# Designing a minibinder for 1-deoxy-D-xylulose 5-phosphate reductoisomerase

The surface we are covering is a small sheet of strands with its flanking helices and loops, in a segment of 1-deoxy-D-xylulose 5-phosphate reductoisomerase from Pseudomonadota. All the structures and outcomes here come from computation, and none from experiment.

Here is the target: MKQLTILGSTGSIGCSTLDVVRHNPDSFSITALVAGKNVDRMVEQCLEFSPRYAVMDDAHSAELLRAKTARAG

And here is the starting binder, 91 residues long: SMYFANLKKDKDGTYTLKIYDPNEKDENGLKPLKTEKYTKKEVFKNFFAAINDEQYKKAGIDPSKANRYIDGEGDLTDEEIDKIIEVAKAQ

Co-folded model of the target and the binder:
């Protein structure tokens, strides 16, 4: 089991990397997803992949992510 | 349970990861729980960076130079590493 931290998770390459994880769940686990400002995409990723850490650029974005993830769950 | 966090570049060129309590807030929002510090090389080396050639070019970095560094066959300056990290985070 390989633990991954993905820098730029909401970008196109980040999404392609997560597609590999989605199809190989016994091979990978997500320790952290790291993005800048794309809170909405990060909400979707957090709900699907359940990372231990969801990391944004600043405290405001982190707070917004928490609030939206709680409402969506 | 999932922890929310932010990663911010400091004045000295290091990065600070602030991890927040998922259950408590203060008047400024999420309550800080833990702080960790990383060098920029630790951030780049220890994280899988999902960056394509267009993003390298946006950071002012020759994609072949960046790919050689990732493969262990070259070098990037501190400024180049900083730019790559910030462009990746701005996705």
């Amino acid at each position: 089991m390989k633990q991954l931290t993905i820098l730029g998770s909401t970008g196109s390459i980040g999404c392609s990397t997560l597609d590999v994880v989605r199809h190989n769940p016994d091979s990978f686990s997500i320790t952290a997803l790291v993005a800048g400002k794309n809170v909405d995409r990060m909400v979707e990723q957090c709900l699907e992949f359940s990372p231990r850490y969801a990391v944004m650029d600043d405290a405001h974005s982190a707070e917004l992510l928490r609030a939206k993830t709680a409402r969506a769950g | 349970s999932m922890y929310f966090a932010n990663l911010k570049k400091d004045k000295d060129g290091t990065y600070t990861l602030k991890i927040y309590d998922p259950n408590e807030k203060d008047e400024n929002g999420l309550k800080p729980l833990k702080t960790e510090k990383y060098t920029k090389k630790e951030v780049f080396k220890n994280f899988f960076a999902a960056i394509n050639d267009e993003q390298y070019k946006k950071a002012g970095i020759d994609p072949s130079k960046a790919n050689r560094y990732i493969d262990g066959e070259g070098d990037l300056t501190d400024e180049e590493i900083d730019k790559i990290i910030e462009v990746a985070k701005a996705q």

The binder's first strand pairs with the target's backbone from Arg52 to Met56. A binder loop lies along the target's Thr5 and Leu7, and the binder's last helix also leans on that leucine. We compare each mutant with the reference, the best design so far, beginning with the starting sequence.

## 1. P22L

The binder's Pro22 sits in a loop and makes no lasting contact with the target. With leucine there, predicted binding is much weaker, and no reliable bound structure emerges. Contacts cannot explain this, but proline restricts the backbone and may hold the loop in shape.

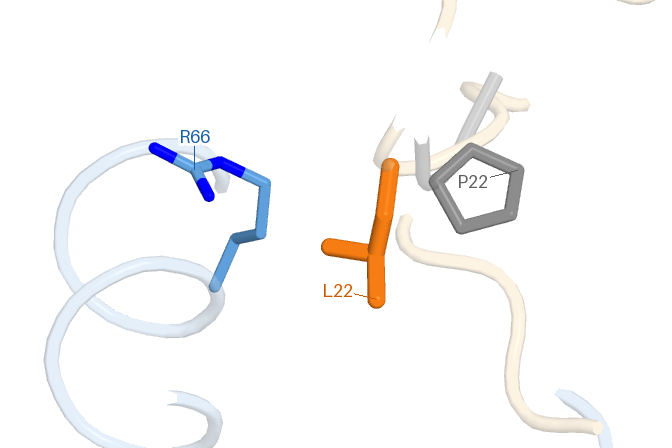
P22L near target Arg66, with the old side chain in gray, the new one in orange and target residues in blue. These views use one predicted model apiece and draw its polar contacts as dashes; the text goes by what most predictions agree on, which may be fewer bonds.

## 2. L30Y

Leu30, in a binder loop, rests on Ala62, Glu63 and Arg66 of a target helix. The tyrosine mutant is expected to be a much weaker binder. It finds no convincing placement, perhaps because a long, rigid ring cannot fit against the helix.

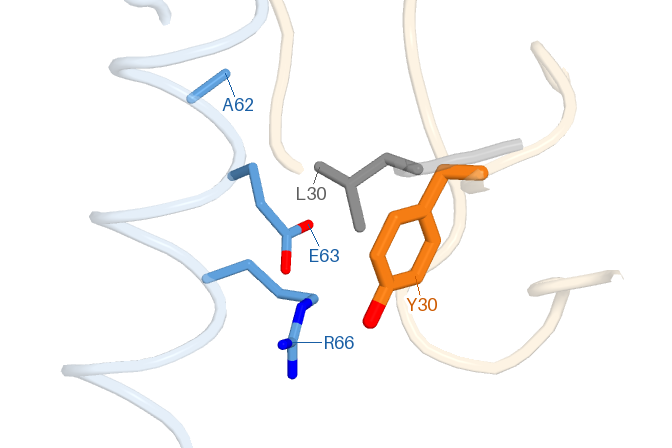
L30Y with target Ala62, Glu63 and Arg66.

## 3. F4W

On the binder's first strand, Phe4 nestles among the target's Ala54, Leu65, Arg66 and Thr69. Tryptophan makes predicted binding weaker. It touches the same residues, but farther away binder Ile85 leaves target Leu7 while binder Gln91 reaches target Gly8. The larger ring may shift how the whole binder sits.

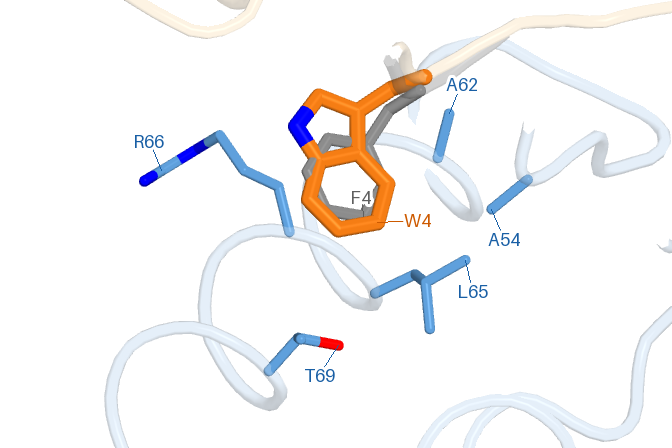
F4W with target Ala54, Leu65, Arg66 and Thr69.

## 4. L30Q

Back to the binder's Leu30, on target Ala62, Glu63 and Arg66, this time with glutamine. Predicted binding is essentially unchanged, and the reference stays. Glutamine gives up Ala62, keeps the other contacts and hydrogen-bonds to Glu63. The site seems to accept a flexible side chain, polar or not, more readily than a ring.

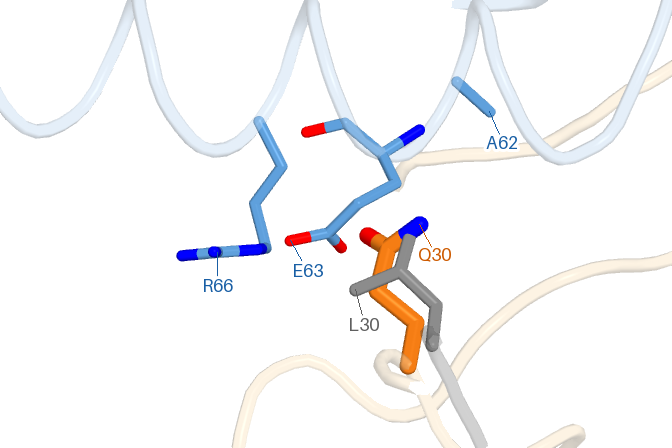
L30Q with target Ala62, Glu63 and Arg66.

## 5. A5L

The binder's Ala5 forms backbone hydrogen bonds with target Ala54 and Met56, and its methyl group touches Val55. With leucine, we expect a much weaker binder. No dependable complex is modelled, which suggests that a larger side chain prevents the strands from closing together.

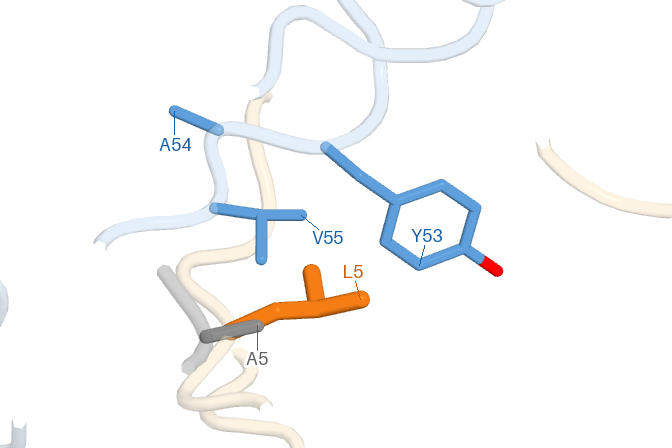
A5L with target Tyr53, Ala54 and Val55.

## 6. M2I+L7F

The binder's Met2 lies against target Cys46, Pro51 and Ala54, while its Leu7 makes a backbone hydrogen bond with target Met56. Predicted binding is weaker for this pair.

Isoleucine keeps the methionine's partners, and phenylalanine keeps the hydrogen bond and adds target Val55. However, binder Phe48 loses its hold on target Thr5, Leu7 and Thr17. That loss may be the cost, though we cannot assign it to either substitution.

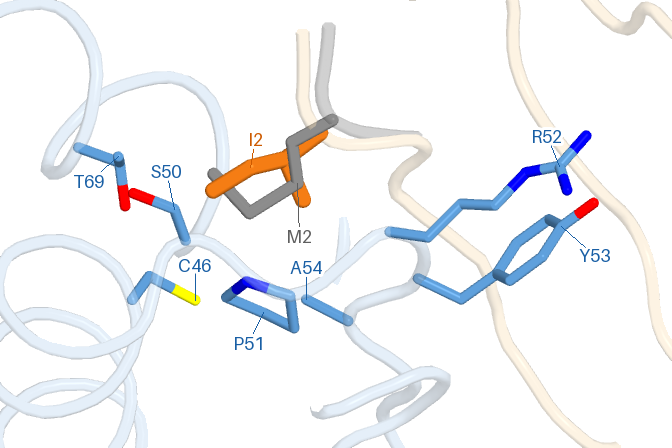
M2I with target Cys46, Pro51, Ala54 and their neighbors.

## 7. K40P

Lys40 belongs to the binder's first helix and has no regular partner on the target. With proline, predicted binding is stronger, so this mutant becomes the reference.

The proline also stays clear of the target, and the only added contact is binder Tyr3 against target Arg52. Proline often suits the beginning of a helix, where this position lies, so it may act by steadying the fold.

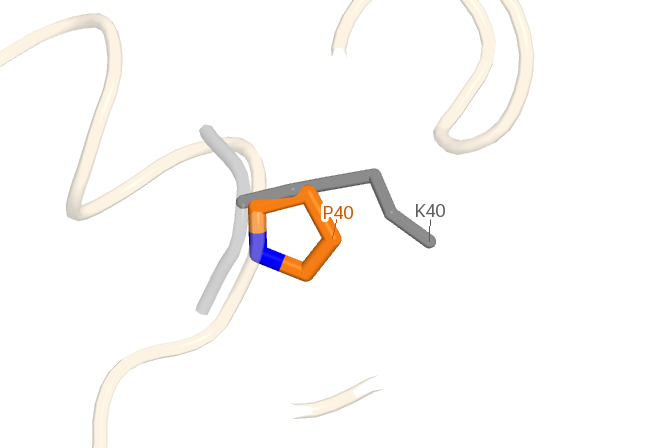
K40P, with no target residue near enough to draw.

## 8. F4L

Now leucine replaces the binder's Phe4, which touches target Ala54, Leu65, Arg66 and Thr69. This mutant is expected to be a much weaker binder. Leucine reaches only Leu65 and Arg66, and binder Tyr20 loses a contact with target Ala62. Leucine apparently underfills a hollow that tryptophan may overfill.

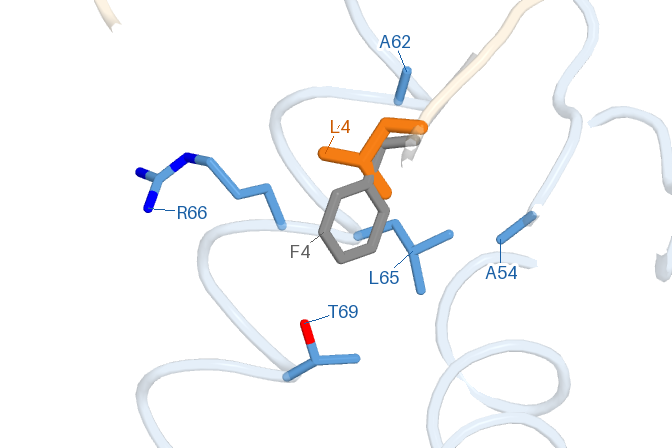
F4L with target Ala54, Leu65, Arg66 and Thr69.

## 9. A88I

Ala88, in the binder's last helix, touches the target's Leu7. With isoleucine, predicted binding comes out weaker. The new residue still touches that leucine, but binder Phe47 no longer does, and binder Ala50 loses its backbone hydrogen bond to it. The branched side chain probably crowds out its neighbors.

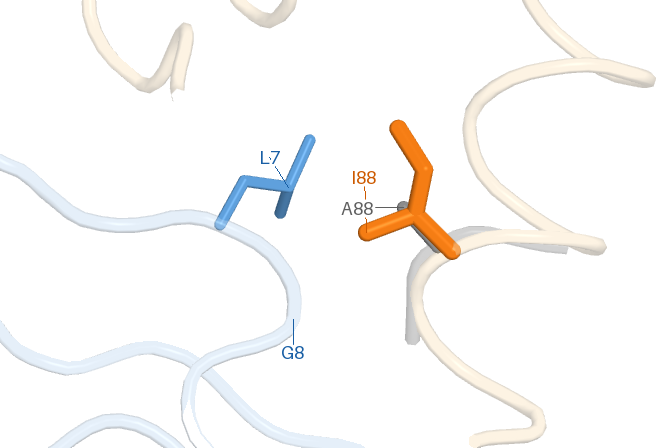
A88I with target Leu7 and Gly8.

## 10. L7P

Here proline takes the place of the binder's Leu7, whose backbone bonds to target Met56. Predicted binding is far weaker, with no credible docked structure. Proline lacks an amide hydrogen and fits poorly in a strand, so it likely disrupts the pairing.

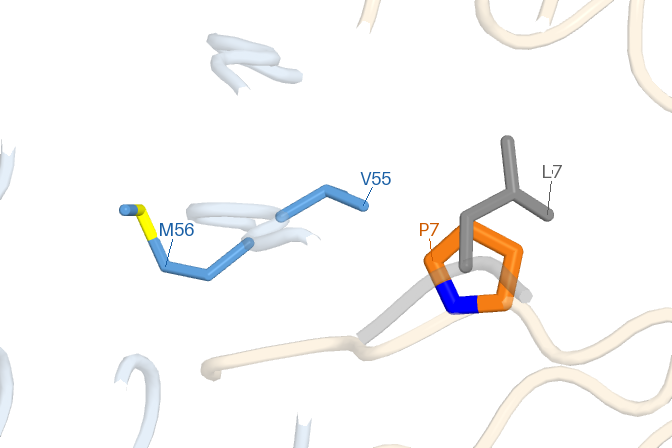
L7P with target Val55 and Met56.

## 11. A5Y

We revisit the binder's Ala5, paired with target Ala54 and Met56 and touching Val55. Tyrosine is expected to give a much weaker binder. As with leucine, the complex cannot be modelled with confidence, again suggesting little room beyond a methyl group.

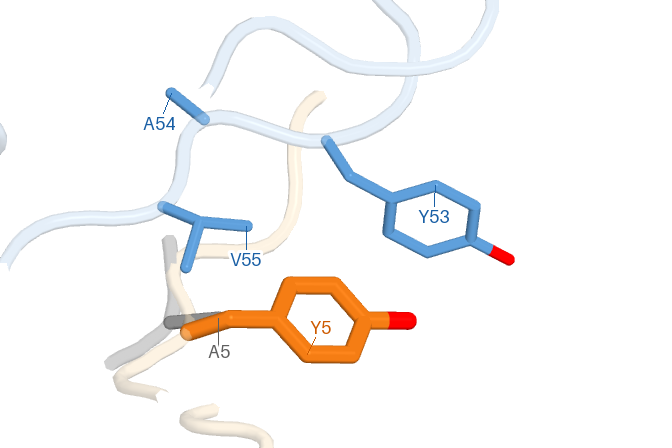
A5Y with target Tyr53, Ala54 and Val55.

## 12. L7K+N52L

The binder's Leu7 pairs with target Met56, and its loop residue Asn52 touches target Ile13. Changing both leaves predicted binding much weaker, and there is no trustworthy structure to inspect. Lysine may put a charge in a nonpolar setting, or the loop may need its asparagine; this mutant cannot separate the possibilities.

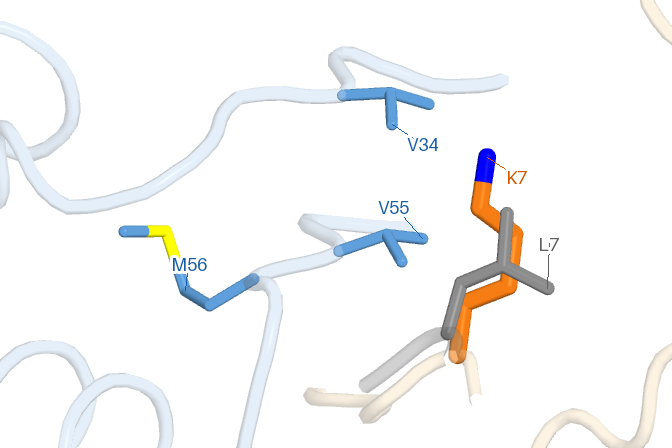
L7K with target Val34, Val55 and Met56.

## 13. Y3V+F48S

The binder's Tyr3 forms backbone hydrogen bonds with target Arg52 and Ala54 and lies against Arg52 and Tyr53. Its Phe48 forms backbone hydrogen bonds with target Thr5 and Leu7 and touches Thr17. For the double mutant, predicted binding is much weaker.

Valine keeps the strand pairing but no longer leans on Arg52, while serine has no persistent target contact at all. Binder Phe4 also loses target Thr69, and binder Ala5 loses target Val55. Release of the loop is a plausible cause, but either substitution could be responsible.

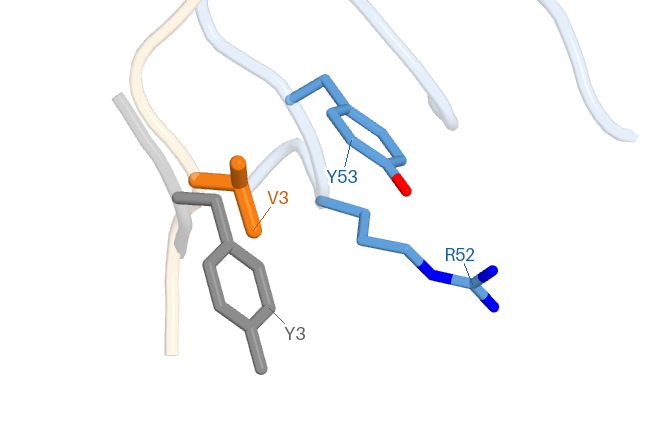
Y3V with target Arg52 and Tyr53.

## 14. F48K

This time the binder's Phe48, bonded to target Thr5 and Leu7 and touching Thr17, changes alone. The lysine mutant is expected to be a stronger binder and takes over as the reference.

Lysine gives up Thr17 but keeps the backbone hydrogen bonds, which were absent in the serine mutant. So the ring is dispensable, and the backbone may be what matters. No new contact explains the gain; perhaps lysine is more comfortable in a partly exposed spot.

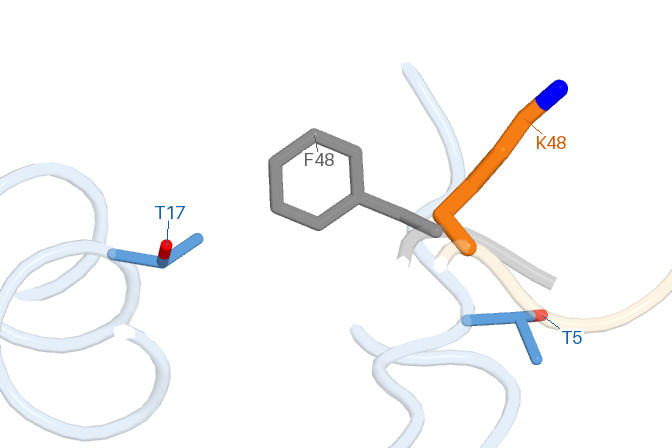
F48K with target Thr5 and Thr17.

## 15. M2Y

In the current reference, the binder's Met2 touches target Cys46 and Pro51. Tyrosine yields weaker predicted binding. It keeps those partners and adds target Ser50 and Thr69, but binder Phe4 loses Thr69. The new ring may be competing with a neighbor that already fits well.

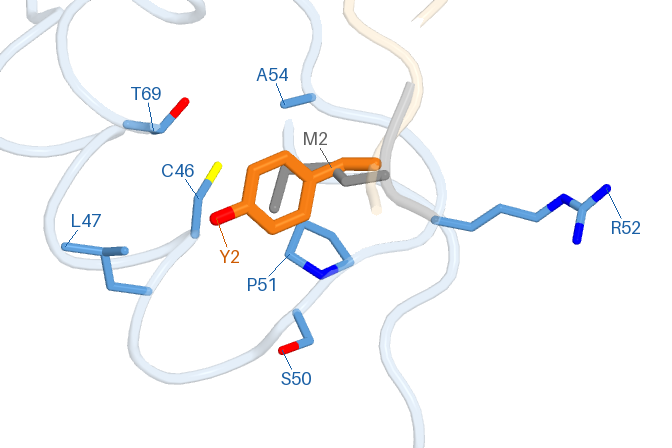
M2Y with target Cys46, Ser50, Pro51 and Thr69.

## 16. P32I+D82E

Pro32 is in a binder loop and Asp82 in its last helix, and neither consistently touches the target. Predicted binding stays about the same, so we keep the reference.

The new residues stay off the target too. Binder Gln91 gains a hydrogen bond with target Thr10, while binder Leu17 leaves target Val55 and binder Leu30 leaves target Ala62 and Glu63. Gains and losses may roughly cancel.

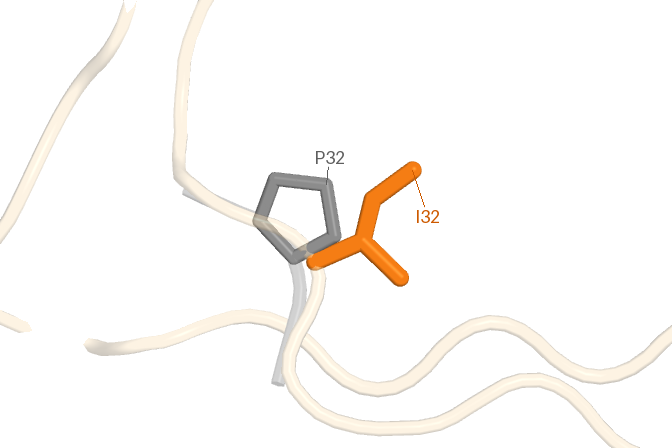
P32I, with no target residue near enough to draw.

## 17. A88I

The binder's Ala88, against target Leu7, changes to isoleucine again, now with Lys48 in place. We again expect a weaker binder. Isoleucine keeps its contact, but this time binder Ile85 and Lys89 lose theirs with that leucine. In both backgrounds, extra bulk seems to displace other residues from the same spot.

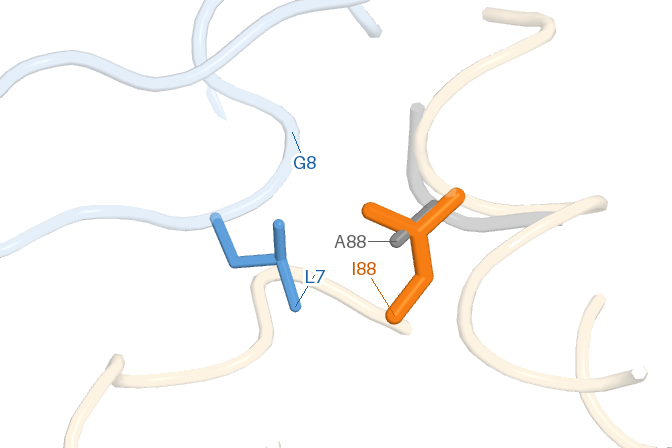
A88I with target Leu7 and Gly8.

## 18. F47M+K89M

The binder's Phe47, in a loop, covers target Thr5, Leu7 and Val34. Its Lys89, in the last helix, touches target Leu7, Ala35 and Asp57, forms a salt bridge with Asp57 and makes a backbone hydrogen bond with Gly36. With methionine at both positions, predicted binding is stronger, and we have a new reference.

Met47 keeps the phenylalanine's partners. Met89 loses the salt bridge and Ala35, but keeps the hydrogen bond and lies against Leu7, Gly36 and Asp57. Flexible, nonpolar side chains may settle better around the target's Leu7, although neither substitution is tested alone.

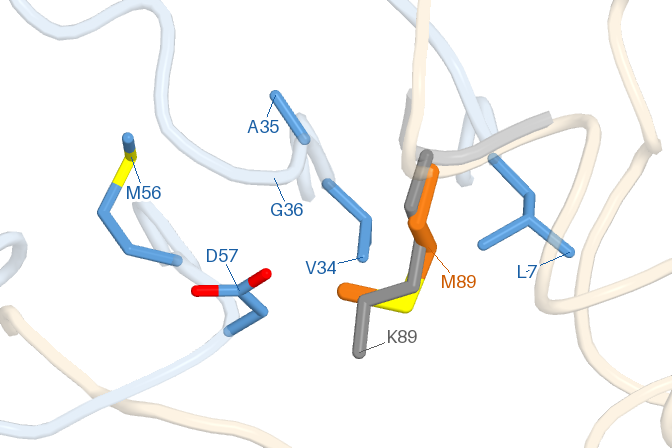
K89M with target Leu7, Ala35, Gly36 and Asp57.

## 19. A50S

The binder's Ala50, in a loop, makes a backbone hydrogen bond with target Leu7 and touches target Ile13. Serine makes predicted binding much weaker.

The serine now touches target Ile6 instead of Ile13, and its side chain bonds to the backbone of target Leu7. Meanwhile, binder Lys48 loses its backbone hydrogen bonds to target Thr5 and Leu7. The hydroxyl appears to compete with the backbone pairing and pull the loop out of position.

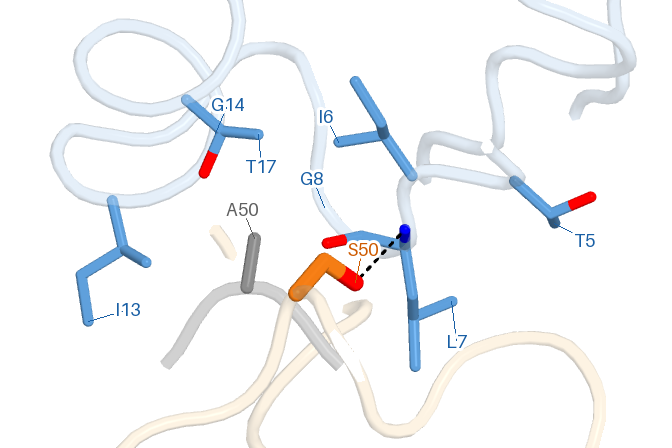
A50S with target Thr5, Ile6, Leu7 and Ile13.

## What this target wants from a binder

The best design carries K40P+F47M+F48K+K89M. Its interface is modelled with confidence, and it is expected to be a much stronger binder than the starting design.

Here is its sequence: SMYFANLKKDKDGTYTLKIYDPNEKDENGLKPLKTEKYTPKEVFKNMKAAINDEQYKKAGIDPSKANRYIDGEGDLTDEEIDKIIEVAMAQ

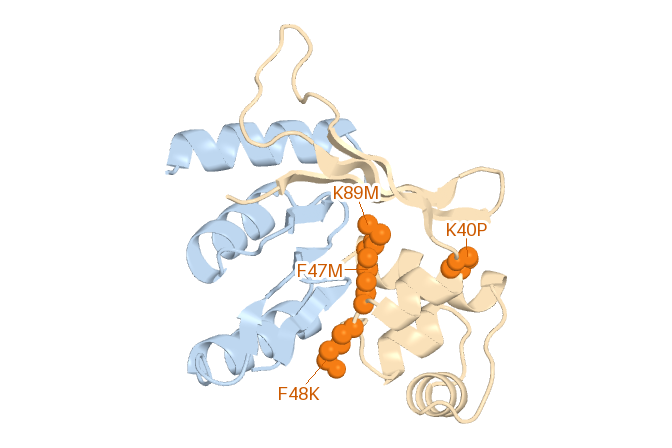
The final complex, with the target in pale blue, the binder in pale orange and the changed side chains as orange spheres.

The predictions favor backbone pairing in two places: binder positions 3, 5 and 7 with target Arg52, Ala54 and Met56, and binder positions 48 and 50 with target Thr5 and Leu7. On the strand, they favor alanine at 5, no proline at 7, and phenylalanine at 4, where both a larger and a smaller residue fare worse. In the loop, they favor lysine over phenylalanine at 48 and alanine over serine at 50.

Around the target's Leu7, the preferred combination is a small alanine at binder position 88 with methionines at 47 and 89, even without the salt bridge to target Asp57. Toward the edges, binder position 2 does better with methionine than tyrosine, and position 30 accepts leucine or glutamine but not tyrosine. Away from the interface, proline is favored at binder positions 22 and 40.

Above all, the predictions argue against adding bulk or a new local contact at the expense of the backbone pairing or a well-seated neighbor.